Mutating a nanobody against a Pseudomonas acyl carrier protein

The target, an acyl carrier protein from an unclassified Pseudomonas: METKRDKTQLTKAIIDLFVSTIGFIPRDAVTLKTNFIRDFAIIDDDLTCFMMQVKWQYQLKPEAGDWERIETIEEVVDLILAKPDL

The starting nanobody: QVQLVESGGGLVQAGGSLRLSCAASGFTFNIIYTHWYRQAPGKEREWVAAIPARNGATHYADSVKGRFTISRDNAKNTVYLQMNSLKPEDTAVYYCNVVERLRPLRYEHYWGQGTQVTVSS

Computed backbone of the complex, before any changes:
Amino acid sequence: METKRDKTQLTKAIIDLFVSTIGFIPRDAVTLKTNFIRDFAIIDDDLTCFMMQVKWQYQLKPEAGDWERIETIEEVVDLILAKPDL
Amino acid sequence: QVQLVESGGGLVQAGGSLRLSCAASGFTFNIIYTHWYRQAPGKEREWVAAIPARNGATHYADSVKGRFTISRDNAKNTVYLQMNSLKPEDTAVYYCNVVERLRPLRYEHYWGQGTQVTVSS
């Protein structure tokens, strides 16, 4: 099963979700390479809430280790692209 | 009570420089971020620059990259915007926006009254 979304469309959707969830980040400051902690100093609880929203919206069931290693917008996008559409 | 006082605005010729200050006072244990915004008459408010309260990257709108620098002095609870190579299109009221985090995903935004920057050609 191959994914039907391209990376560009998914990146836009993930950035939109990030900005709507983290209510102090200007959209113009966010890129594919954005590191949640190094760039914006996002507190772990807020990041966890964002990642839970991604998991829910894309029906993901990531392993705990996968979850703990995600630091950038691109890694969120790549995790989604790597999963079969179920 | 959190209070924000912007200062440093004024009239300057194109190519000139100004340094804006945003001094914060009051109870601000959980300040996490400071932004500068600007608004020209009849236009929507525009984001200009951002700095985290802790270590992290500064961020700039494309229209000001390379000309403006945001910085902070934690001992004085003050954030600065150094504006170089000013253009007439930089003319606006500049607002400081300070973000307090109350709890996960709950943020309070504080705004100053603004400082006028006017760049003549």
């Amino acid at each position: 099963m191959e994914t039907k979304r391209d990376k560009t469309q998914l990146t836009k959707a993930i950035i939109d979700l990030f900005v709507s969830t983290i209510g102090f980040i200007p959209r113009d400051a966010v890129t594919l390479k954005t590191n949640f902690i190094r760039d914006f100093a996002i507190i772990d609880d807020d990041l966890t809430c964002f990642m839970m929203q991604v998991k829910w919206q894309y029906q993901l069931k990531p392993e705990a280790g996968d979850w703990e290693r995600i630091e950038t917008i691109e890694e969120v996008v790549d995790l989604i692209l790597a999963k079969p559409d179920l | 009570q959190v209070q924000l006082v912007e200062s440093g605005g004024g009239l300057v010729q194109a190519g000139g420089s100004l340094r804006l200050s945003c001094a914060a006072s009051g109870f601000t244990f959980n300040i996490i971020y400071t932004h500068w915004y600007r608004q020209a008459p009849g236009k929507e408010r525009e984001w200009v620059a951002a700095i985290p309260a802790r270590n992290g990257a500064t961020h700039y709108a494309d229209s000001v990259k390379g000309r403006f620098t945001i910085s902070r002095d934690n001992a004085k609870n003050t954030v600065y915007l150094q504006m170089n190579s000013l253009k007439p299109e930089d003319t606006a009221v500049y607002y400081c926006n300070v973000v307090e985090r109350l709890r996960p995903l709950r943020y309070e935004h504080y705004w100053g009254q603004g400082t006028q920057v006017t760049v003549s050609s």

The site combines a largely nonpolar loop of the target (Ile22, Gly23, Phe24 and Pro26) with a stretch running from Ile37 to Cys49, which includes Phe40, Ile43 and the acidic Asp39, Asp45 and Asp46. The nanobody surrounds target Phe24 with Ile32, Tyr33 and His35 of CDR1 and Val99, Tyr107 and His109 of CDR3. Its CDR2 lies along target Asp39, while Arg101, Leu105 and Tyr107 meet target Asp46. Residues are numbered sequentially along each chain, not by an antibody scheme.

All structures and binding effects described here are computer predictions, not laboratory measurements. Each variant is made from, and compared with, the best design so far, called the parent. Mutations are always in the nanobody.

1. Pro104Asn with Tyr107Asn is predicted to impair binding severely. Pro104 only grazes target Asp45 and Asp46, whereas Tyr107 lies against target Ile22, Gly23 and Phe24 and hydrogen-bonds to Asp46. The variant has no reliable bound position. Asparagine is probably too short to span the tyrosine's contacts, although either mutation could be responsible.

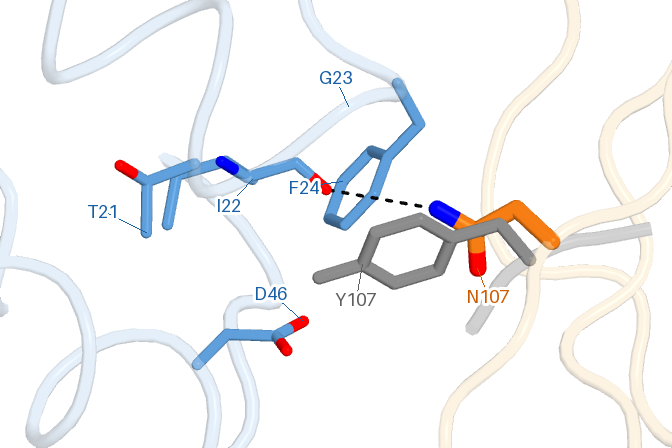
Tyr107Asn beside target Ile22, Gly23, Phe24 and Asp46, with the old side chain gray, the new one orange and target residues blue. Throughout, dashed lines are the polar contacts of just the one model drawn; the description keeps to bonds found in a majority of the models.

2. His59Ile with Tyr107Phe makes the modelled interaction much weaker. His59 in CDR2 touches target Ala29, Asp39 and Phe40 and hydrogen-bonds to the Asp39 backbone, while the Tyr107 hydroxyl is suited to bonding with target Asp46. Neither new side chain can make such bonds, which may be why the complex can no longer be modelled with confidence.

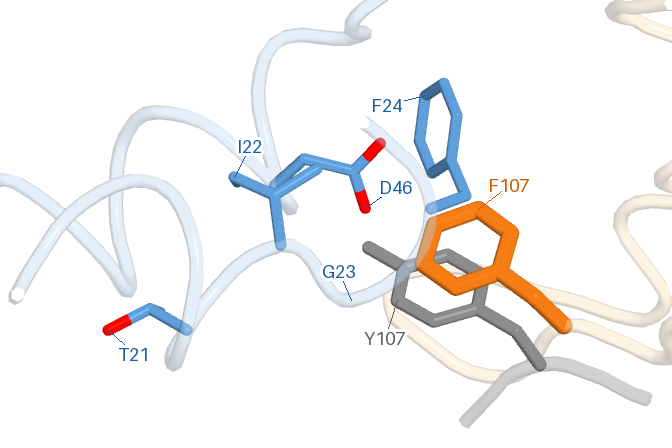
Tyr107Phe with target Ile22, Gly23, Phe24 and Asp46.

3. Ile32Gly underperforms in silico. Ile32 rests against target Phe24, and without its side chain the nanobody finds no dependable placement. Glycine likely leaves part of the aromatic ring uncovered and may also loosen CDR1.

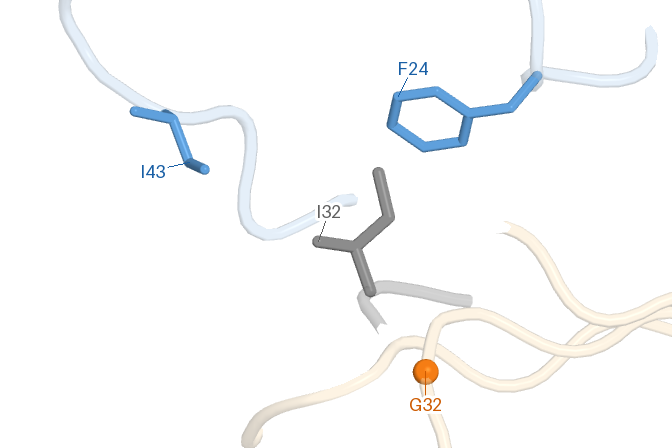
Ile32Gly near target Phe24 and Ile43, with the variant laid onto the parent's pose.

4. Arg106Gln is predicted to improve binding. Neither residue makes a persistent contact with the target, so the interface does not explain the gain. An indirect effect on CDR3 is possible, since the position lies between the contacting Leu105 and Tyr107. This variant becomes the parent.

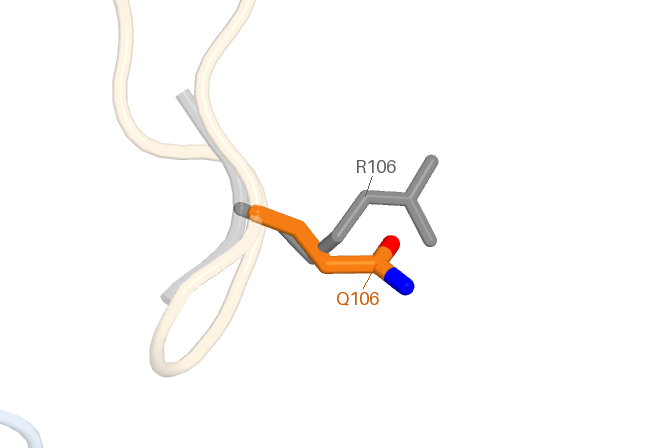
Arg106Gln, with no target residue close enough to be drawn.

5. Arg101Phe is strongly disfavored by the calculation. Arg101 lies against target Ile43 and forms a salt bridge with Asp46, and the variant has no convincing binding mode. Arginine offers a long aliphatic stem tipped with a positive charge, which suits a hydrophobic residue next to an acid. Phenylalanine supplies only the nonpolar part.

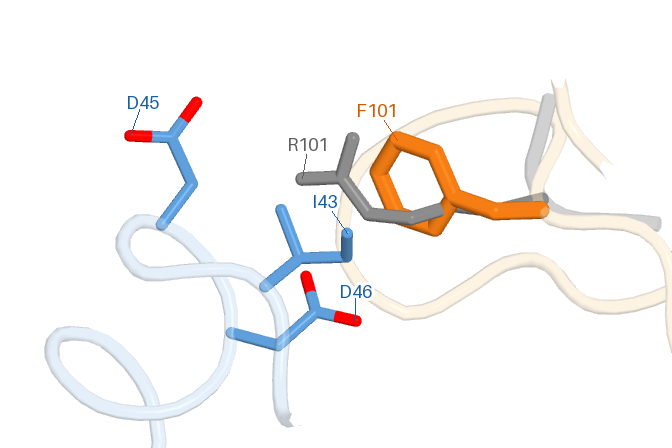
Arg101Phe with target Ile43, Asp45 and Asp46.

6. With Leu105Glu, predicted binding is reduced. The leucine nestles against target Thr21, Asp46 and Cys49, and its backbone hydrogen-bonds to Asp46. With glutamate, the placement of the nanobody becomes uncertain. A plausible reason is that a negative charge has replaced nonpolar packing right beside a target carboxylate.

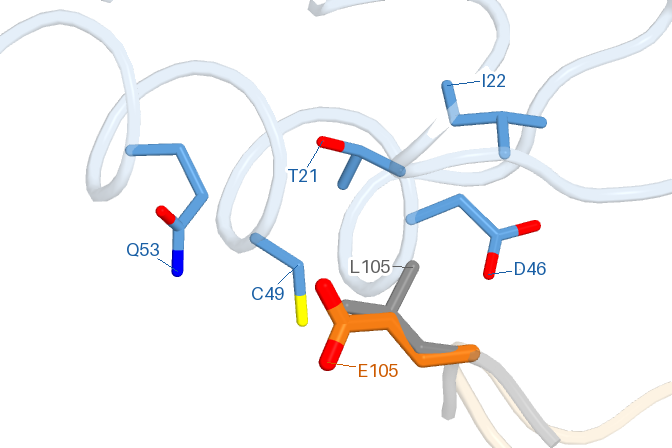
Leu105Glu among target Thr21, Ile22, Asp46 and Cys49.

7. Ile32Thr with Pro104Val leaves predicted binding essentially unchanged. Threonine still meets target Phe24. Valine only brushes target Asp45, Asp46 and Cys49, where the parent's proline packs against Asp45. In CDR2, Ala57 loses its hold on target Asp39, and His59 loses contact with target Ala29. The pair is tolerated but is not carried forward.

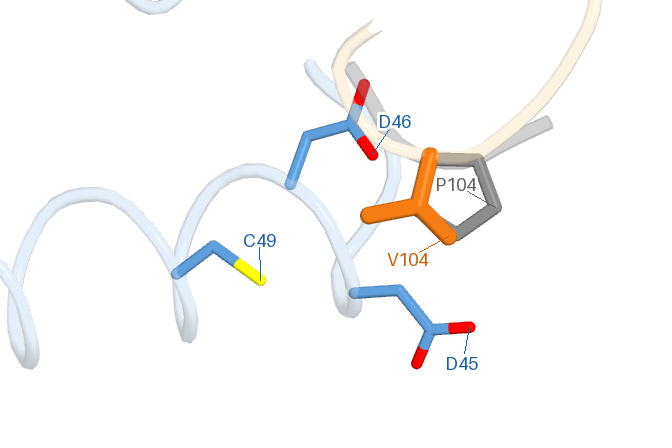
Pro104Val with target Asp45, Asp46 and Cys49.

8. Tyr33Ile outperforms the parent in silico. Both side chains reach target Phe24 and Phe40, so an aromatic ring is not required here. Some packing disappears elsewhere: Ala57 against target Asp39, His59 against target Ala29 and His109 against target Phe24. Isoleucine may fit the two rings better, but the contacts alone do not account for the gain. Ile33 is kept.

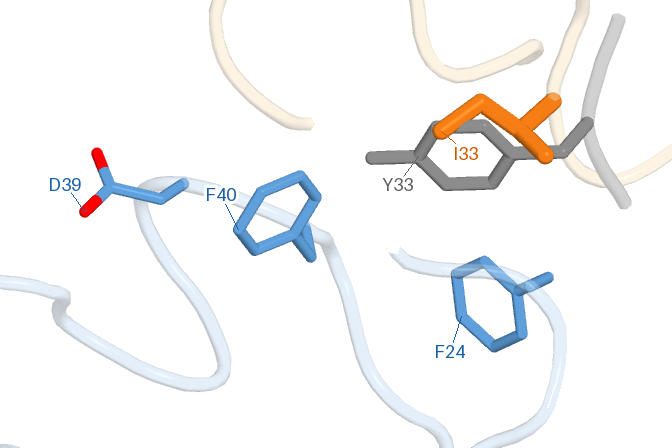
Tyr33Ile with target Phe24, Asp39 and Phe40.

9. Asn55Leu with Arg101Ser greatly reduces predicted binding. Position 55 in CDR2 skims target Ala41 with either residue. Ser101, however, keeps neither the arginine's packing against target Ile43 nor its salt bridge to Asp46. The short, neutral serine is the likelier cause, in line with variant 5.

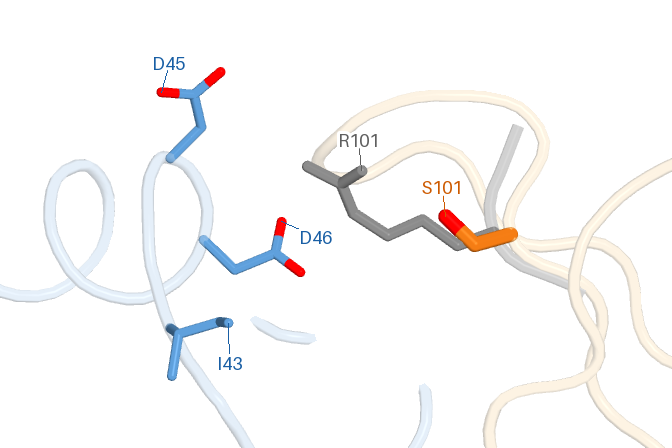
Arg101Ser with target Ile43, Asp45 and Asp46.

10. The combination of Ile32Phe, Gly56Gln and Val99Gly underperforms by a wide margin in silico. In the parent, Ile32 and Val99 both touch target Phe24, and Gly56 sits lightly against target Ile37, Arg38, Asp39 and Ala41. No trustworthy complex emerges for the variant. Adding bulk at one point around Phe24 and removing it at another may spoil the fit, but the three effects cannot be separated.

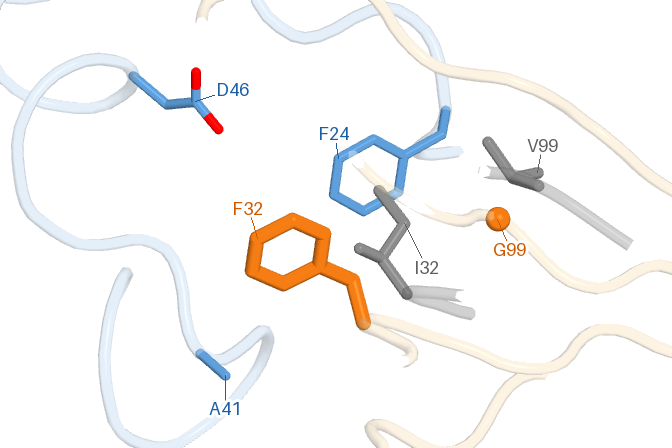
Ile32Phe and Val99Gly with target Phe24, Ala41 and Asp46.

11. With Gly56Tyr and Tyr107Arg, the modelled interaction gets far weaker. Arg107 looks well matched: it forms a salt bridge with target Asp46, hydrogen-bonds to the Ile22 backbone and still touches Phe24. Yet it gives up the tyrosine's packing on target Ile22 and Gly23, and Tyr56 makes no lasting contact. Neighboring contacts rearrange. Asn55 gains a hydrogen bond to the backbone of target Arg38, but Ala57 loses its backbone bond to target Asp39, Arg101 leaves target Ile43 and Leu105 leaves target Thr21. A new salt bridge does not guarantee a better interface overall.

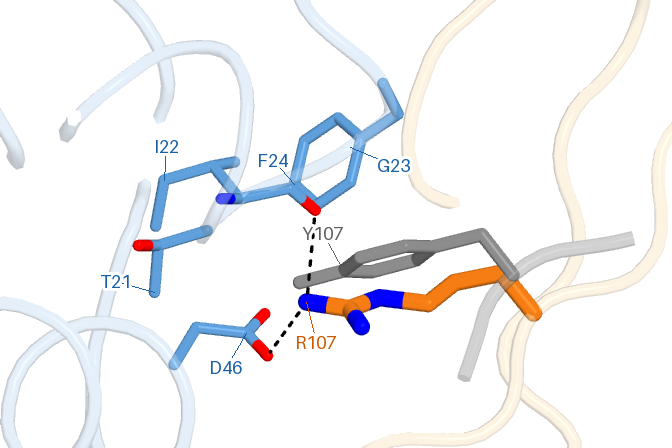
Tyr107Arg with target Ile22, Gly23, Phe24 and Asp46.

12. Ile33Leu is predicted to impair binding sharply. Leucine touches the same target residues, Phe24 and Phe40, and His109 even regains its packing against target Phe24. These contacts do not explain the loss. The two isomers branch at different carbons, so a detail of shape may matter.

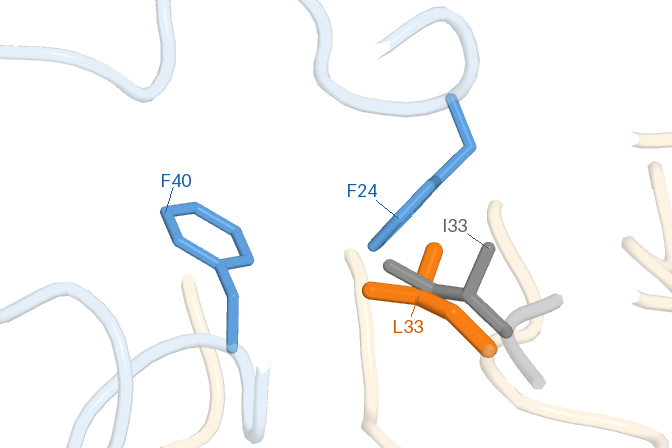
Ile33Leu with target Phe24 and Phe40.

13. Ile32Val with Pro104Thr is favored by the calculation. Valine preserves the contact with target Phe24, and threonine packs against target Asp45 and Asp46, which proline only grazes in this parent. His59 also returns to target Ala29. A small polar side chain may suit the acidic edge of the site, though neither mutation is tested alone. Both pass into the new parent.

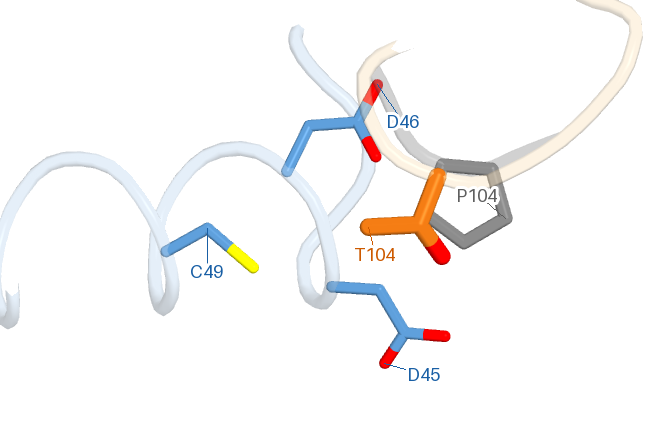
Pro104Thr with target Asp45, Asp46 and Cys49.

14. Pro52Val, Arg54Val and Ala57Val together make the modelled interaction stronger. In CDR2, Val52 packs against target Phe40, which proline hardly reaches, and Val54 comes lightly alongside target Ala41, where arginine has no stable contact. Val57 packs against target Asp39 in place of the alanine's backbone hydrogen bonds to Arg38 and Asp39, while Asn55 gains a bond to the backbone of target Arg38. The loop seems to settle into a closer nonpolar fit. The credit belongs to the set, and all three are carried forward.

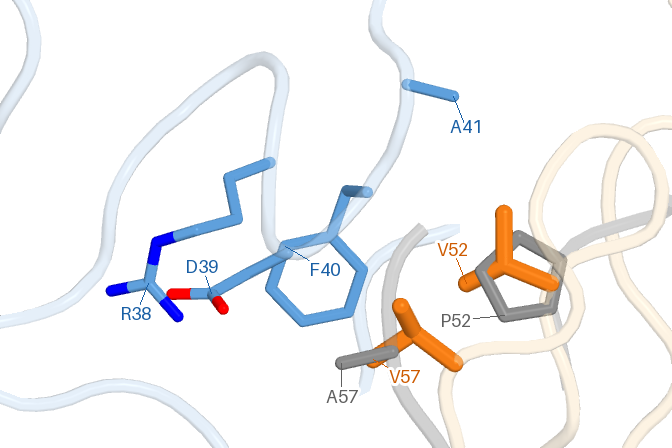
Ala57Val and Pro52Val with target Arg38, Asp39, Phe40 and Ala41.

15. After Glu100Arg and Thr104Ile, predicted binding is about the same. Position 100 stays clear of the target with either charge. Ile104 spreads over target Asp45, Asp46 and Cys49, where threonine in this parent meets only Asp45, and Val54 moves against target Ala41. The added contact brings no net benefit, so the parent stays.

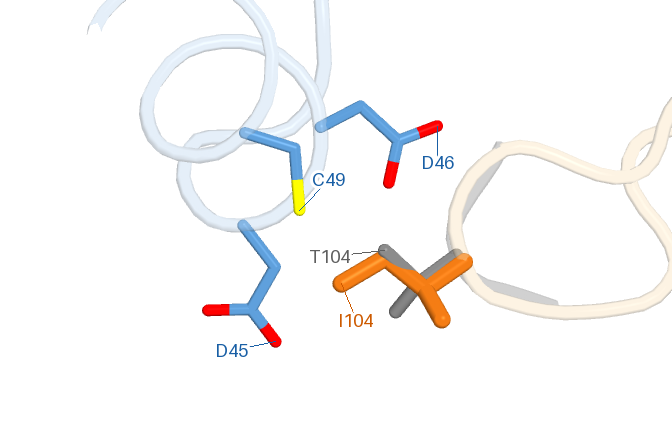
Thr104Ile with target Asp45, Asp46 and Cys49.

16. Arg101Val with Leu105His is heavily disfavored by the calculation. His105 hydrogen-bonds to target Asp46 and the Asp45 backbone and touches Cys49, but lacks the leucine's contact with Thr21. Tyr107 shifts its packing from target Ile22 to Asp46. Val101 loses both target Ile43 and the salt bridge to Asp46, a loss that the histidine's new bonds apparently cannot offset.

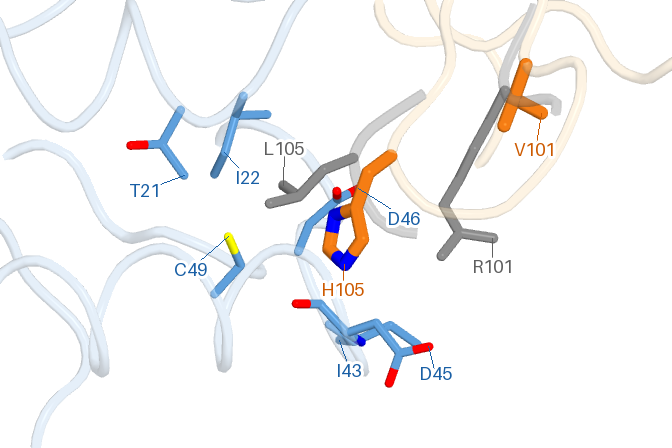
Leu105His and Arg101Val with target Thr21, Ile43, Asp45, Asp46 and Cys49.

17. His35Val with Arg101Leu leads to much reduced predicted binding. Val35 keeps the contact with target Pro26, now joined by Ile33, but cannot make the histidine's hydrogen bond to the backbone of target Phe24. Leu101 holds neither target Ile43 nor Asp46. His59, Thr104 and Leu105 also lose packing, against target Ala29, Asp45 and Thr21 respectively. Removing polar anchors from two loops probably loosens the whole interface.

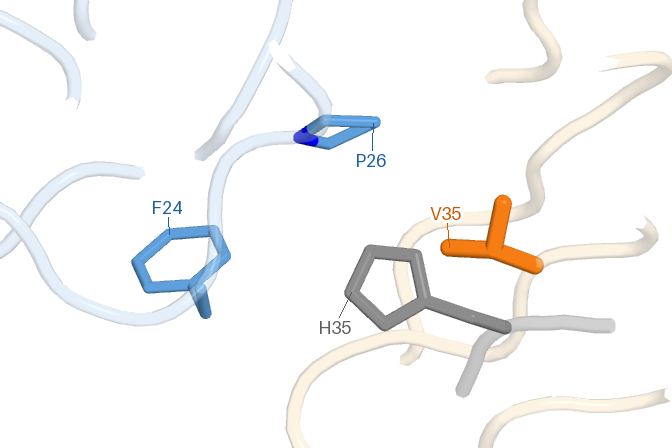
His35Val with target Phe24 and Pro26.

The best design overall is variant 14, which carries Ile32Val, Tyr33Ile, Pro52Val, Arg54Val, Ala57Val, Pro104Thr and Arg106Gln. It far outperforms the starting nanobody in silico, and its interface is predicted with confidence.

Its sequence: QVQLVESGGGLVQAGGSLRLSCAASGFTFNIVITHWYRQAPGKEREWVAAIVAVNGVTHYADSVKGRFTISRDNAKNTVYLQMNSLKPEDTAVYYCNVVERLRTLQYEHYWGQGTQVTVSS

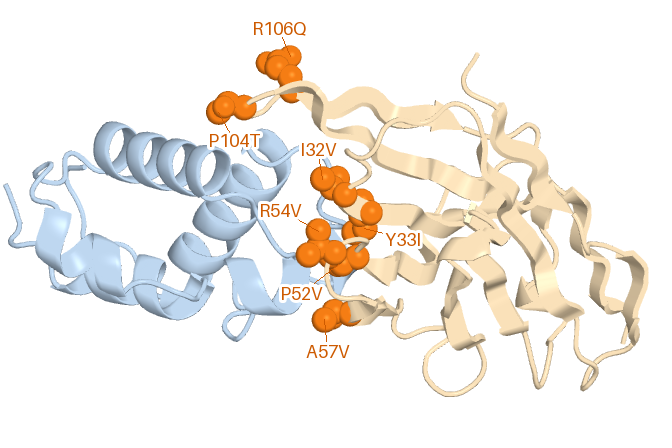
The whole final complex, with the target pale blue, the nanobody pale orange and side chains that differ from the start as orange spheres.

For this target, the predictions favor compact hydrophobic side chains around its Phe24 and Phe40: Val32, Ile33, Val52 and Val99 in the nanobody. Position 33 is especially selective, preferring isoleucine to tyrosine and strongly to leucine. Alongside, Val57 rests on target Asp39, and framework Trp47 covers target Pro26, Asp28 and Ala29. Polar side chains secure the target's exposed backbone, with His35 bonding to Phe24, His109 to Gly23, Asn55 to Arg38 and His59 to Asp39.

At target Asp46, the predictions favor Arg101 for its charge and reach, Leu105 for nonpolar packing and Tyr107 for its ring and hydroxyl. Every variant lacking Arg101 or Tyr107 fares far worse, although Tyr107 is only changed together with other positions. Position 104 accepts several side chains, and glutamine is preferred to arginine at 106 despite making no steady contact. The calculations argue against glycine at 32, an acid at 105 and giving up the Arg101 salt bridge, even when new hydrogen bonds form nearby.